# Side-chain swaps in an antibody Fv modelled against a C1 family peptidase

The target was a C1 family peptidase from Actinomycetes, or possibly one domain of it.

Target sequence: MKHDGVEDPLEEALAQLRPVILVVEVTDQFHWPNGDGIVAVPDVRATVGGYHAVTCVGAANHPVHGRLLLIKNSWGTEWGLGGYCWLPVDYLEGFAVQAAIIDVVSES

Starting Fv, numbered sequentially along each chain: VH: EVQLQQSGPELVKPGASVKMSCKASGYTSKYDFAHWVKQKPGQGLEWIGYIVLGLDVAKYNEKFKGKATLTSDKSSSTAYMELSSLTSEDSAVYYCARGFGMEYWGQGTLVTVSA VL: DIVMTQSPATLSVTPGDRVSLSCRASQSVSDSLHWYRQKSHESPRLLIKYASHSSSGIPSRFSGSGSGSDFTLSINSVEPEDVGVYYCQNSYYIPYTFGSGTKLEIK

Predicted complex (target, then binder):
């Protein structure tokens, strides 16, 4: 099955249990995920944030927020869901700068 | 259709522990939240905590740390809560709620602590 | 802990009335506010999620509005089956907190 955009290759890698490195802009919403671990997508860009590399290790569908990526972060277990968060795909569209699959070469 | 089945009522003595369960069927999410909520007779709702089945991640209301222990078995889609060192203040109905929020609710487990 | 203040504590109405239930958070919870109804001797039931989104199977007479710290649940034509206690709940901060509830009664 062919996929379009960054979202499709990411989903394909996750289906194969391959983690993906994402470089995202750090926003206030990323610093402070909601109580259920969801990072809100900013309505407006308040200030230019720094960039941070995180690992995408899964995905799920949310009935209101749509497709969420399970992100493993390096800021300790007090952040988010014990060190994880749910990052909406919409956040990637506005606030991600690159993705790289952590992968080994496999037969095509 | 998601259905939640909680374990039956418990009548226990002060100082004992009780472990209750919450099994989901019809649930298709790979990452499943199980929340626990306390309700004393005639009173409101108090959130105890949640666990994400399949991840080693639980979050607790600080009030219930040391009282409640949340565990799970993802293969059976079952969440567990153990309450320790029971007192009369622990007599309540304990609800399990599943989903990203508290979208699906079990029927409640009545715990009665009586000398 | 975020305190969720609900008003009124009790609301006595006639079937067909339009009613509004208020929920105020002690600080902003963004849109992470949810409404439940608990009928006598039943489990709570999710009505509205994320301030304004109807849960599956909930009658269209229920609607939610607000954001930040002030939220409203509206019932545009109360039916006798709507008797119960209505709770709002924050999921923006740990611990999740519920309001003390609004009891809806039929005159």
């Amino acid at each position: 099955m062919k996929h379009d955009g960054v979202e499709d290759p990411l989903e394909e890698a996750l289906a194969q249990l391959r983690p993906v490195i994402l470089v995202v802009e750090v926003t206030d919403q990323f610093h402070w995920p909601n109580g259920d671990g969801i990072v809100a997508v900013p309505d407006v860009r308040a200030t230019v944030g720094g960039y941070h590399a995180v690992t995408c290790v899964g995905a799920a569908n949310h009935p209101v927020h749509g497709r969420l990526l399970l992100i493993k972060n390096s800021w300790g277990t007090e952040w988010g869901l014990g060190g994880y968060c749910w990052l909406p795909v919409d956040y990637l569209e506005g606030f991600a700068v690159q993705a790289a699959i952590i992968d080994v070469v496999s037969e095509s | 259709e998601v259905q939640l089945q909680q374990s039956g009522p418990e009548l226990v003595k002060p100082g004992a522990s009780v472990k209750m369960s919450c099994k989901a069927s019809g649930y298709t999410s790979k990452y499943d939240f199980a929340h626990w909520v306390k309700q004393k007779p005639g009173q409101g709702l108090e959130w105890i905590g949640y666990i994400v089945l399949g991840l080693d991640v639980a979050k607790y209301n600080e009030k219930f740390k040391g009282k409640a222990t949340l565990t799970s078995d993802k293969s059976s889609s079952t969440a567990y809560m153990e309450l320790s060192s029971l007192t009369s203040e622990d007599s309540a109905v304990y609800y399990c709620a599943r989903g990203f929020g508290m979208e699906y609710w079990g029927q409640g487990t009545l715990v009665t602590v009586s000398a | 802990d975020i305190v969720m203040t609900q008003s009124p504590a009790t609301l006595s109405v006639t079937p067909g009335d339009r009613v509004s239930l208020s929920c105020r958070a002690s600080q902003s919870v963004s849109d992470s506010l949810h409404w439940y109804r608990q009928k006598s001797h039943e489990s709570p039931r999710l009505l509205i999620k994320y301030a304004s989104h109807s849960s599956s199977g909930i009658p269209s007479r229920f609607s939610g509005s607000g954001s930040g710290s002030d939220f409203t649940l509206s019932i545009n034509s109360v039916e006798p089956e709507d008797v119960g206690v209505y709770y709002c709940q924050n999921s923006y901060y740990i611990p999740y907190t519920f309001g003390s509830g609004t009891k809806l009664e039929i005159k």

All structures and binding effects described here, however plausible, were computed rather than measured.

## Light-chain Lys49Met

The light-chain Lys49Met design was predicted to bind more tightly than the starting Fv. Lysine at this framework position had rested against target Val64, whereas methionine reached Pro63 as well. An uncharged, flexible side chain probably suited this nonpolar stretch of loop better. The design became the parent sequence.

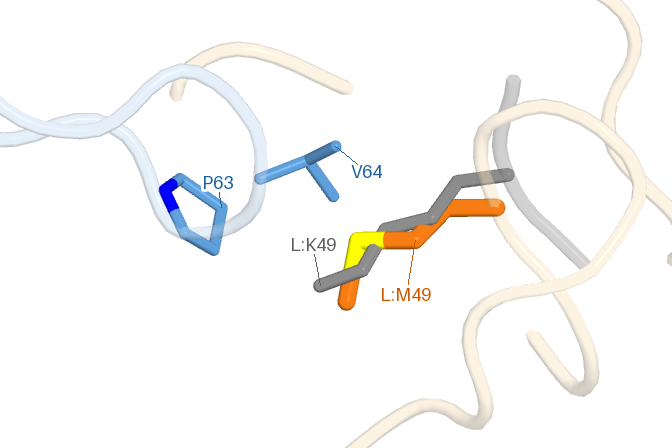
Light-chain Lys49Met beside target Pro63 and Val64, with the old side chain in gray, the new one in orange and target residues in blue. These views use one predicted model apiece and draw its polar contacts as dashes; the text goes by what most predictions agree on, which may be fewer bonds.

## Heavy-chain Phe100Ile

Swapping heavy-chain Phe100 for isoleucine gave a design predicted to bind more weakly than the parent sequence. In CDR-H3, phenylalanine had contacted target Ala60, His62, Leu68 and Trp86. Isoleucine kept only His62 and Trp86, although heavy-chain Phe33 gained contact with Trp86. The shorter, branched side chain apparently could not cover the same surface, and Phe100 was retained.

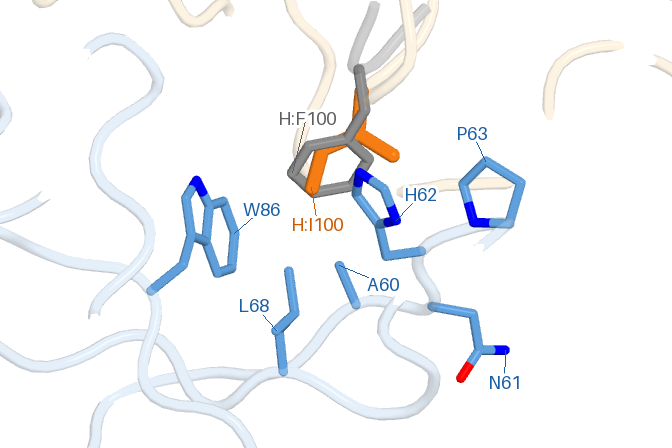
Heavy-chain Phe100Ile with target Ala60, His62, Leu68 and Trp86.

## Heavy-chain Phe100Tyr + light-chain Tyr96Ser

Heavy-chain Phe100Tyr + light-chain Tyr96Ser was predicted to weaken binding. Tyr100 stayed against target His62 and Trp86 but lost Ala60 and Leu68. In CDR-L3, Tyr96 had lain against target Gly35 and hydrogen-bonded to the Asp36 backbone, while serine made no lasting contact. Either loss could have been responsible, and neither swap was kept.

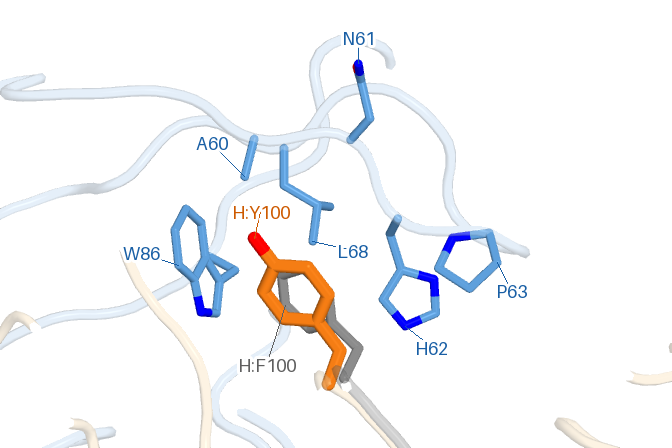
Heavy-chain Phe100Tyr with target Ala60, His62, Leu68 and Trp86.

## Heavy-chain Val57Thr + Phe100His

The heavy-chain Val57Thr + Phe100His design was also expected to bind more weakly. Threonine preserved valine's contact between CDR-H2 and target Leu81. His100 touched target His62 and Pro63 and hydrogen-bonded to the Asn61 backbone, but left Ala60, Leu68 and Trp86. That lost nonpolar contact was a plausible cause, though the swaps were not separated. Both were discarded.

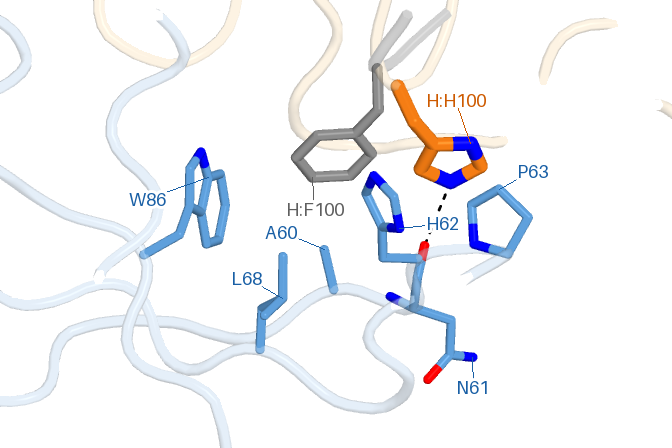
Heavy-chain Phe100His with target Ala60, Asn61, His62, Pro63, Leu68 and Trp86.

## Light-chain Tyr96Phe

With light-chain Tyr96Phe, the Fv was predicted to bind more tightly. Removing the hydroxyl ended the hydrogen bond to the target Asp36 backbone, but the ring now lay against both Gly35 and Asp36, and heavy-chain Phe33 gained contact with target Trp86. Close ring packing seemed to matter more here than the polar bond. The swap joined Lys49Met in the parent sequence.

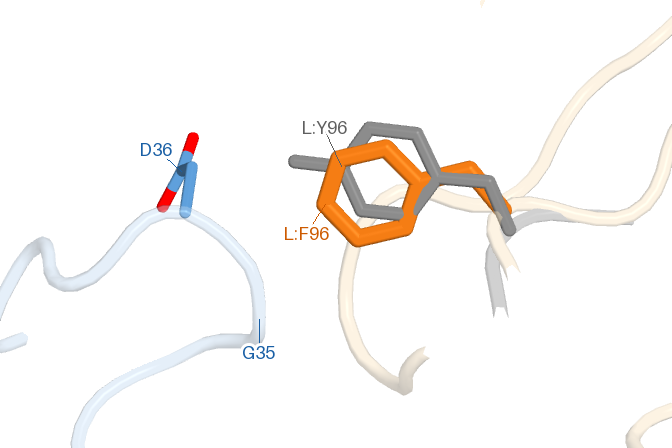
Light-chain Tyr96Phe beside target Gly35 and Asp36.

## Light-chain Ile94Arg

Light-chain Ile94Arg weakened predicted binding. Arginine kept this CDR-L3 position against target Gly35 and added a hydrogen bond to its backbone. Nearby contacts shifted: light-chain Ser91 also bonded to Gly35, but heavy-chain Tyr50 left target Asp36 and heavy-chain Lys59 lost its bond to the target Gly80 backbone. The long, charged side chain may have disturbed its neighbours, and Ile94 stayed.

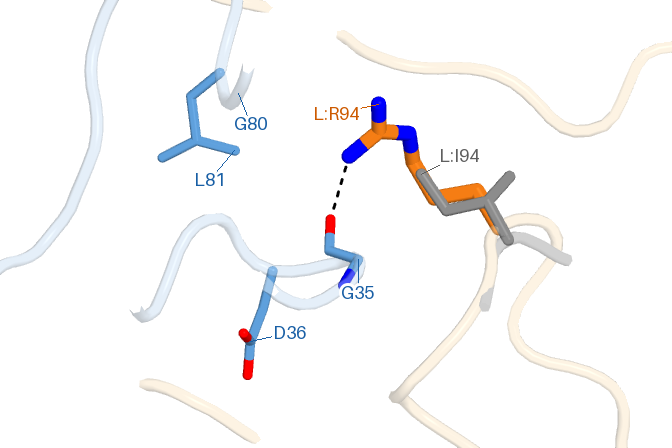
Light-chain Ile94Arg with target Gly35, Asp36, Gly80 and Leu81.

## Heavy-chain Val52Ala

The heavy-chain Val52Ala design was predicted to bind about as tightly as the parent sequence. This CDR-H2 valine had only grazed target Leu81 and Trp86, and alanine grazed Leu81 alone. Heavy-chain Phe33 and Leu55 gained contact with Leu81, while Lys59 lost it and Phe33 left Trp86. These rearrangements may have balanced out, and the swap was not adopted.

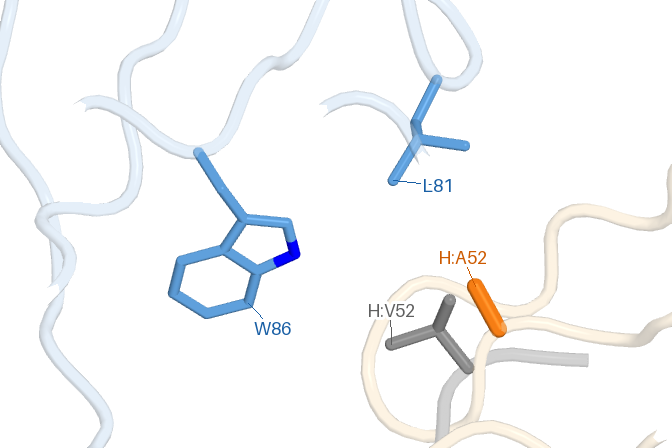
Heavy-chain Val52Ala near target Leu81 and Trp86.

## Heavy-chain Tyr31Gly + light-chain Met49Lys

Heavy-chain Tyr31Gly + light-chain Met49Lys was predicted to bind far more weakly. Tyr31 in CDR-H1 had lain against Leu70 and Trp86 on the target's strands, whereas glycine scarcely reached Trp86. The restored Lys49 touched target Pro63 but not Val64. Lysine had already fared worse than methionine, and removing the ring at heavy-chain position 31 probably compounded the loss. The parent sequence was unchanged.

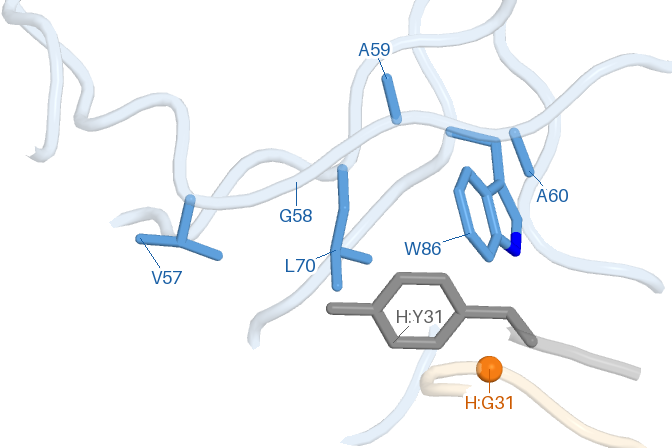
Heavy-chain Tyr31Gly beside target Val57 to Ala60, Leu70 and Trp86.

## Heavy-chain Tyr50Gln

Replacing heavy-chain Tyr50 with glutamine was predicted to make the Fv bind more weakly. From CDR-H2, tyrosine had hydrogen-bonded to the target Gly35 backbone while contacting Asp36 and Leu81. Glutamine only brushed Gly35 and Leu81. Although capable of hydrogen bonding, it seemed to lack the reach and broad face needed to bridge these loops. Tyrosine was kept.

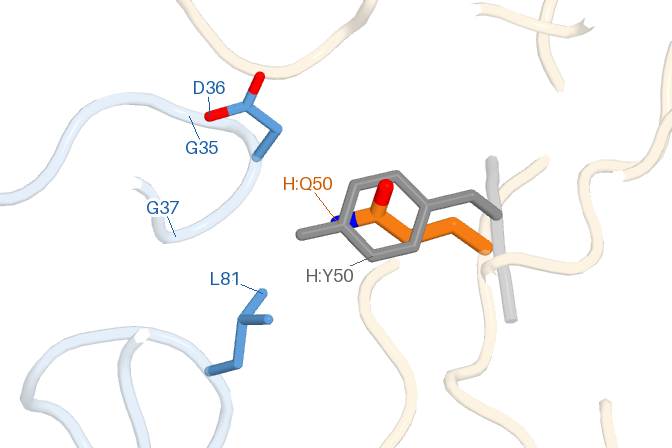
Heavy-chain Tyr50Gln with target Gly35, Asp36, Gly37 and Leu81.

## Light-chain Tyr50Phe

Light-chain Tyr50Phe left predicted binding essentially unchanged. The CDR-L2 tyrosine had hydrogen-bonded to target Asp36 and His62. Phenylalanine gave up those bonds but kept the ring against His62, Val64 and His65, suggesting that the hydroxyl added little net benefit. With no clear gain, the parent sequence retained tyrosine.

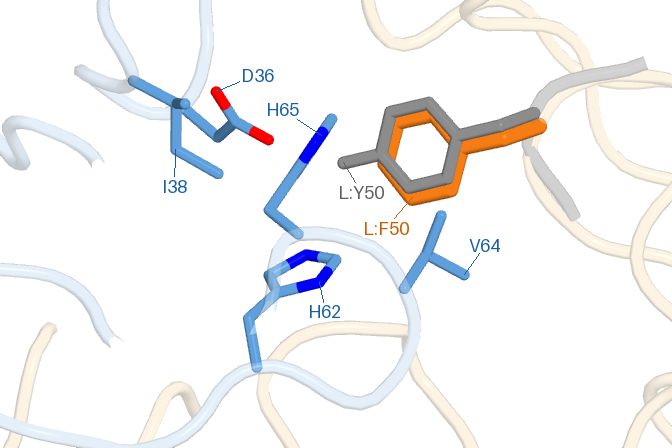
Light-chain Tyr50Phe with target Asp36, His62, Val64 and His65.

## Heavy-chain Tyr31Phe + light-chain Met49Lys

The design carrying heavy-chain Tyr31Phe + light-chain Met49Lys was predicted to bind more weakly. Phe31 still contacted target Leu70 and Trp86, and Lys49 still contacted Pro63 and Val64. Only the contact of heavy-chain Lys59 with target Leu81 was lost, so the contacts explained little. The return to lysine might have been enough, leaving the value of the Tyr31 hydroxyl unresolved. Neither swap was carried forward.

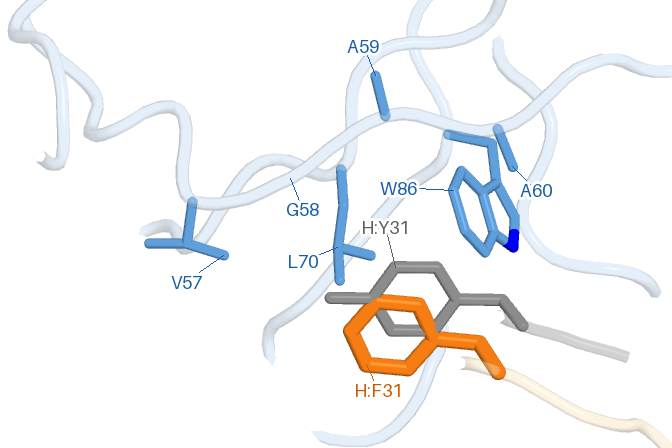
Heavy-chain Tyr31Phe beside target Val57 to Ala60, Leu70 and Trp86.

## Heavy-chain Tyr31Val

On its own, heavy-chain Tyr31Val gave weaker predicted binding. Valine touched target Ala60 and Trp86 but no longer reached Leu70. Heavy-chain Phe33 also left target Trp86, and heavy-chain Lys59 left Leu81. Nonpolar character alone appeared insufficient where a large ring had spanned Leu70 and Trp86, and Tyr31 remained.

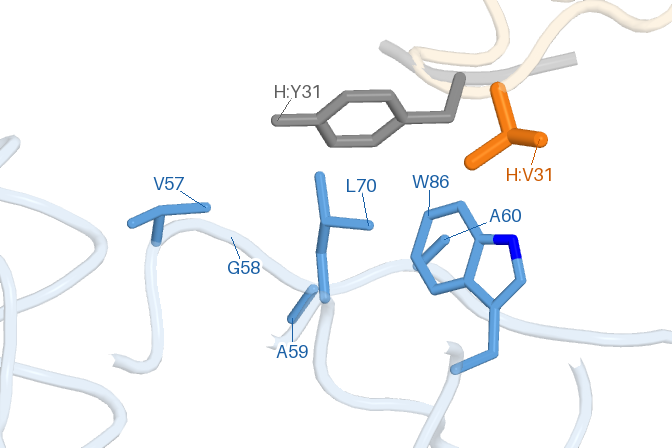
Heavy-chain Tyr31Val beside target Val57 to Ala60, Leu70 and Trp86.

## Heavy-chain Ser29Thr + Val52Ala

Heavy-chain Ser29Thr + Val52Ala was expected to bind much like the parent sequence. Ser29 in CDR-H1 had been marginally in contact with target Ala60, and threonine made no persistent contact. Ala52 again only skimmed target Leu81, as heavy-chain Phe33 exchanged Trp86 for Leu81. Both positions seemed peripheral in this parent sequence, and the swaps were set aside.

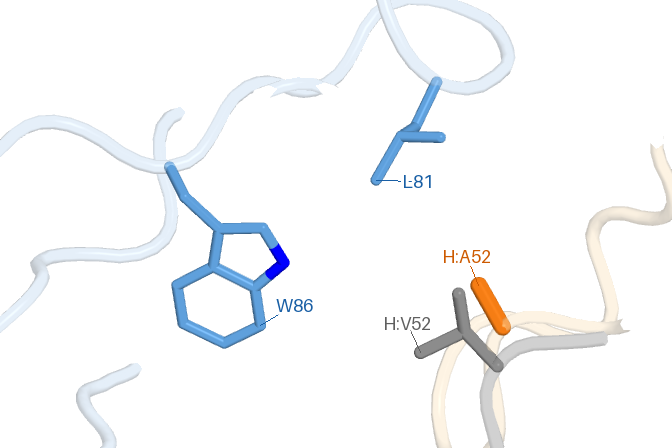
Heavy-chain Val52Ala near target Leu81 and Trp86.

## Heavy-chain Tyr31Arg + light-chain Tyr50Phe

Combining heavy-chain Tyr31Arg with light-chain Tyr50Phe produced a design predicted to bind far more weakly. The complex could not be modelled reliably, so no new contacts could be assigned. Because the light-chain swap alone had been neutral, Arg31 was the likelier cause, perhaps because it brought a charge to the nonpolar surface of target Leu70 and Trp86. The design was dropped.

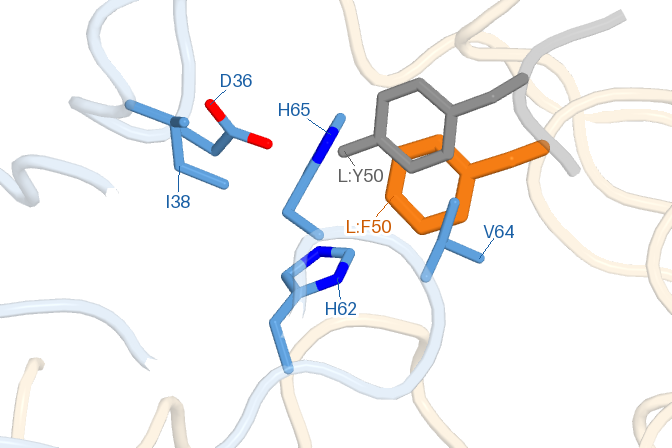
Light-chain Tyr50Phe with target Asp36, His62, Val64 and His65.

## Heavy-chain Tyr50Asn

The heavy-chain Tyr50Asn design was predicted to bind more weakly. Asparagine held none of tyrosine's contacts with target Gly35, Asp36 and Leu81, and light-chain Ile94 also lost contact with Gly35. As with glutamine, a smaller amide side chain apparently could not replace the ring and its hydroxyl. The parent sequence kept Tyr50.

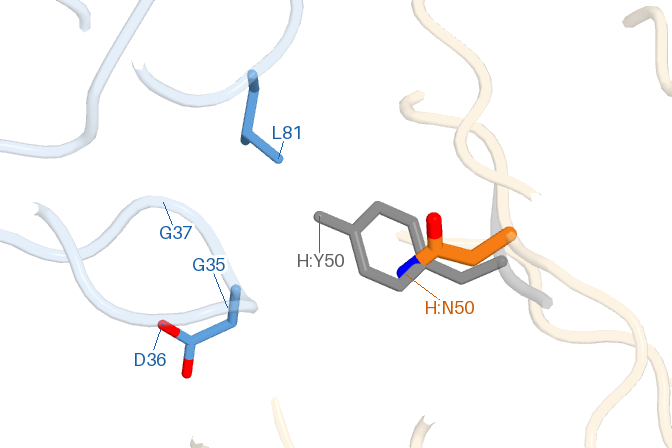
Heavy-chain Tyr50Asn with target Gly35, Asp36, Gly37 and Leu81.

## Heavy-chain Phe33Tyr + light-chain Tyr92Leu

Heavy-chain Phe33Tyr + light-chain Tyr92Leu was predicted to bind more tightly. Phe33 in CDR-H1 had touched target Asp36 and Trp86. Tyrosine stayed against Asp36 and formed hydrogen bonds to its backbone and to Trp86, while heavy-chain Val52 and Val57 gained contact with target Leu81 and Gly82, respectively.

In CDR-L3, Leu92 preserved the contact with target Asn34 and the backbone-to-backbone hydrogen bond with Gly35. The new Tyr33 bonds offered a plausible explanation for the gain, but neither swap was examined alone. Both entered the parent sequence.

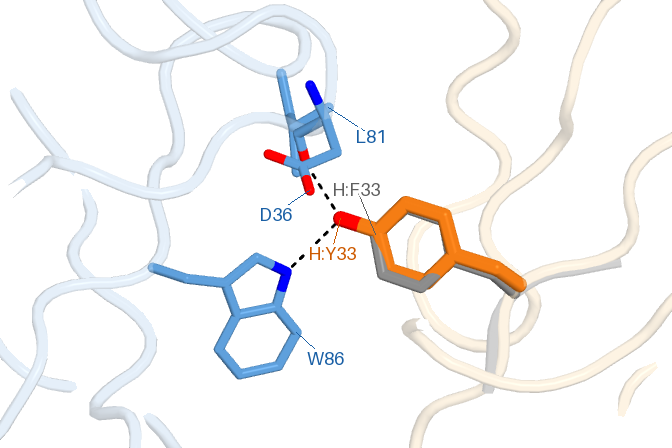
Heavy-chain Phe33Tyr with target Asp36, Leu81 and Trp86.

## Heavy-chain Tyr33Arg

Swapping heavy-chain Tyr33 for arginine weakened predicted binding. Arginine kept a hydrogen bond to the target Asp36 backbone but lost the close packing against that residue and the bond to Trp86. Heavy-chain Val52 left target Leu81, although light-chain Tyr50 regained a bond to Asp36. A positive charge near the aspartate did not seem to compensate for the missing ring, and Tyr33 was retained.

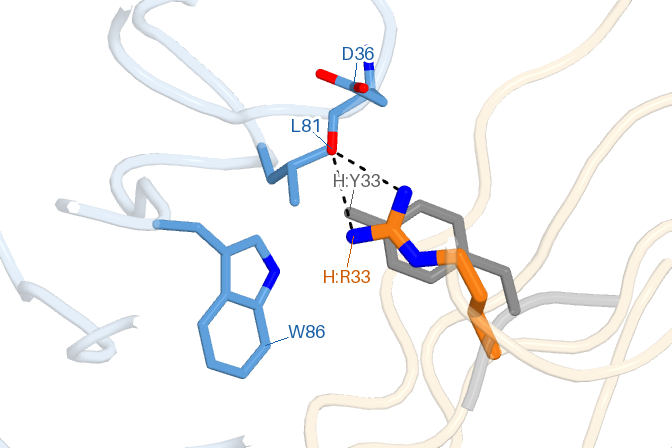
Heavy-chain Tyr33Arg with target Asp36, Leu81 and Trp86.

## Final design and target preferences

The best design carried heavy-chain Phe33Tyr and light-chain Lys49Met + Tyr92Leu + Tyr96Phe. It was predicted to bind far more tightly than the starting Fv, and its interface was modelled with confidence.

Final Fv: VH: EVQLQQSGPELVKPGASVKMSCKASGYTSKYDYAHWVKQKPGQGLEWIGYIVLGLDVAKYNEKFKGKATLTSDKSSSTAYMELSSLTSEDSAVYYCARGFGMEYWGQGTLVTVSA VL: DIVMTQSPATLSVTPGDRVSLSCRASQSVSDSLHWYRQKSHESPRLLIMYASHSSSGIPSRFSGSGSGSDFTLSINSVEPEDVGVYYCQNSLYIPFTFGSGTKLEIK

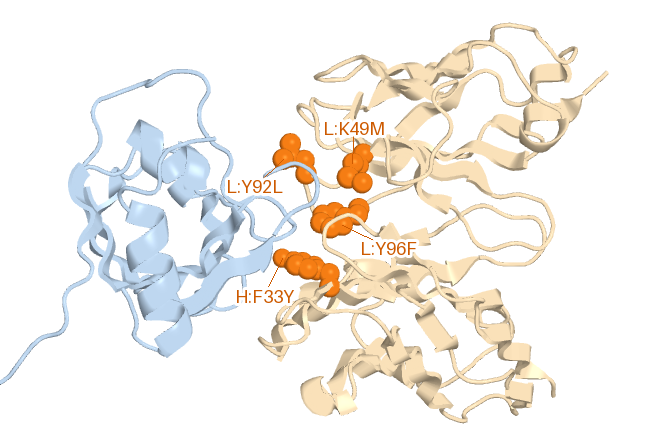
The final complex, with the target in pale blue, the Fv in pale orange and side chains that differ from the start as orange spheres.

On the target's strands, the predictions favored large aromatic side chains: heavy-chain Tyr31 against Leu70 and Trp86, and heavy-chain Phe100 against Ala60, Leu68, Trp86 and the adjoining loop residue His62. Every replacement at position 100 lost Ala60 and Leu68, even tyrosine, although only isoleucine was examined alone.

Around target Gly35 and Asp36, the predictions favored rings, with hydroxyls at selected positions. Heavy-chain Tyr50 linked this loop to Leu81, and heavy-chain Tyr33, introduced together with light-chain Leu92, linked it to Trp86. Light-chain position 96 fared better as phenylalanine than as tyrosine. Along the target loop from His62 to His65, methionine was preferred to lysine at light-chain position 49, and either tyrosine or phenylalanine served at light-chain position 50.

The predictions argued against shrinking the aromatic side chains at heavy-chain positions 31, 50 and 100, and against arginine at heavy-chain position 33, light-chain position 94 and probably heavy-chain position 31. They favored hydrogen bonds that came with close packing, and gave no reward for those gained at its expense.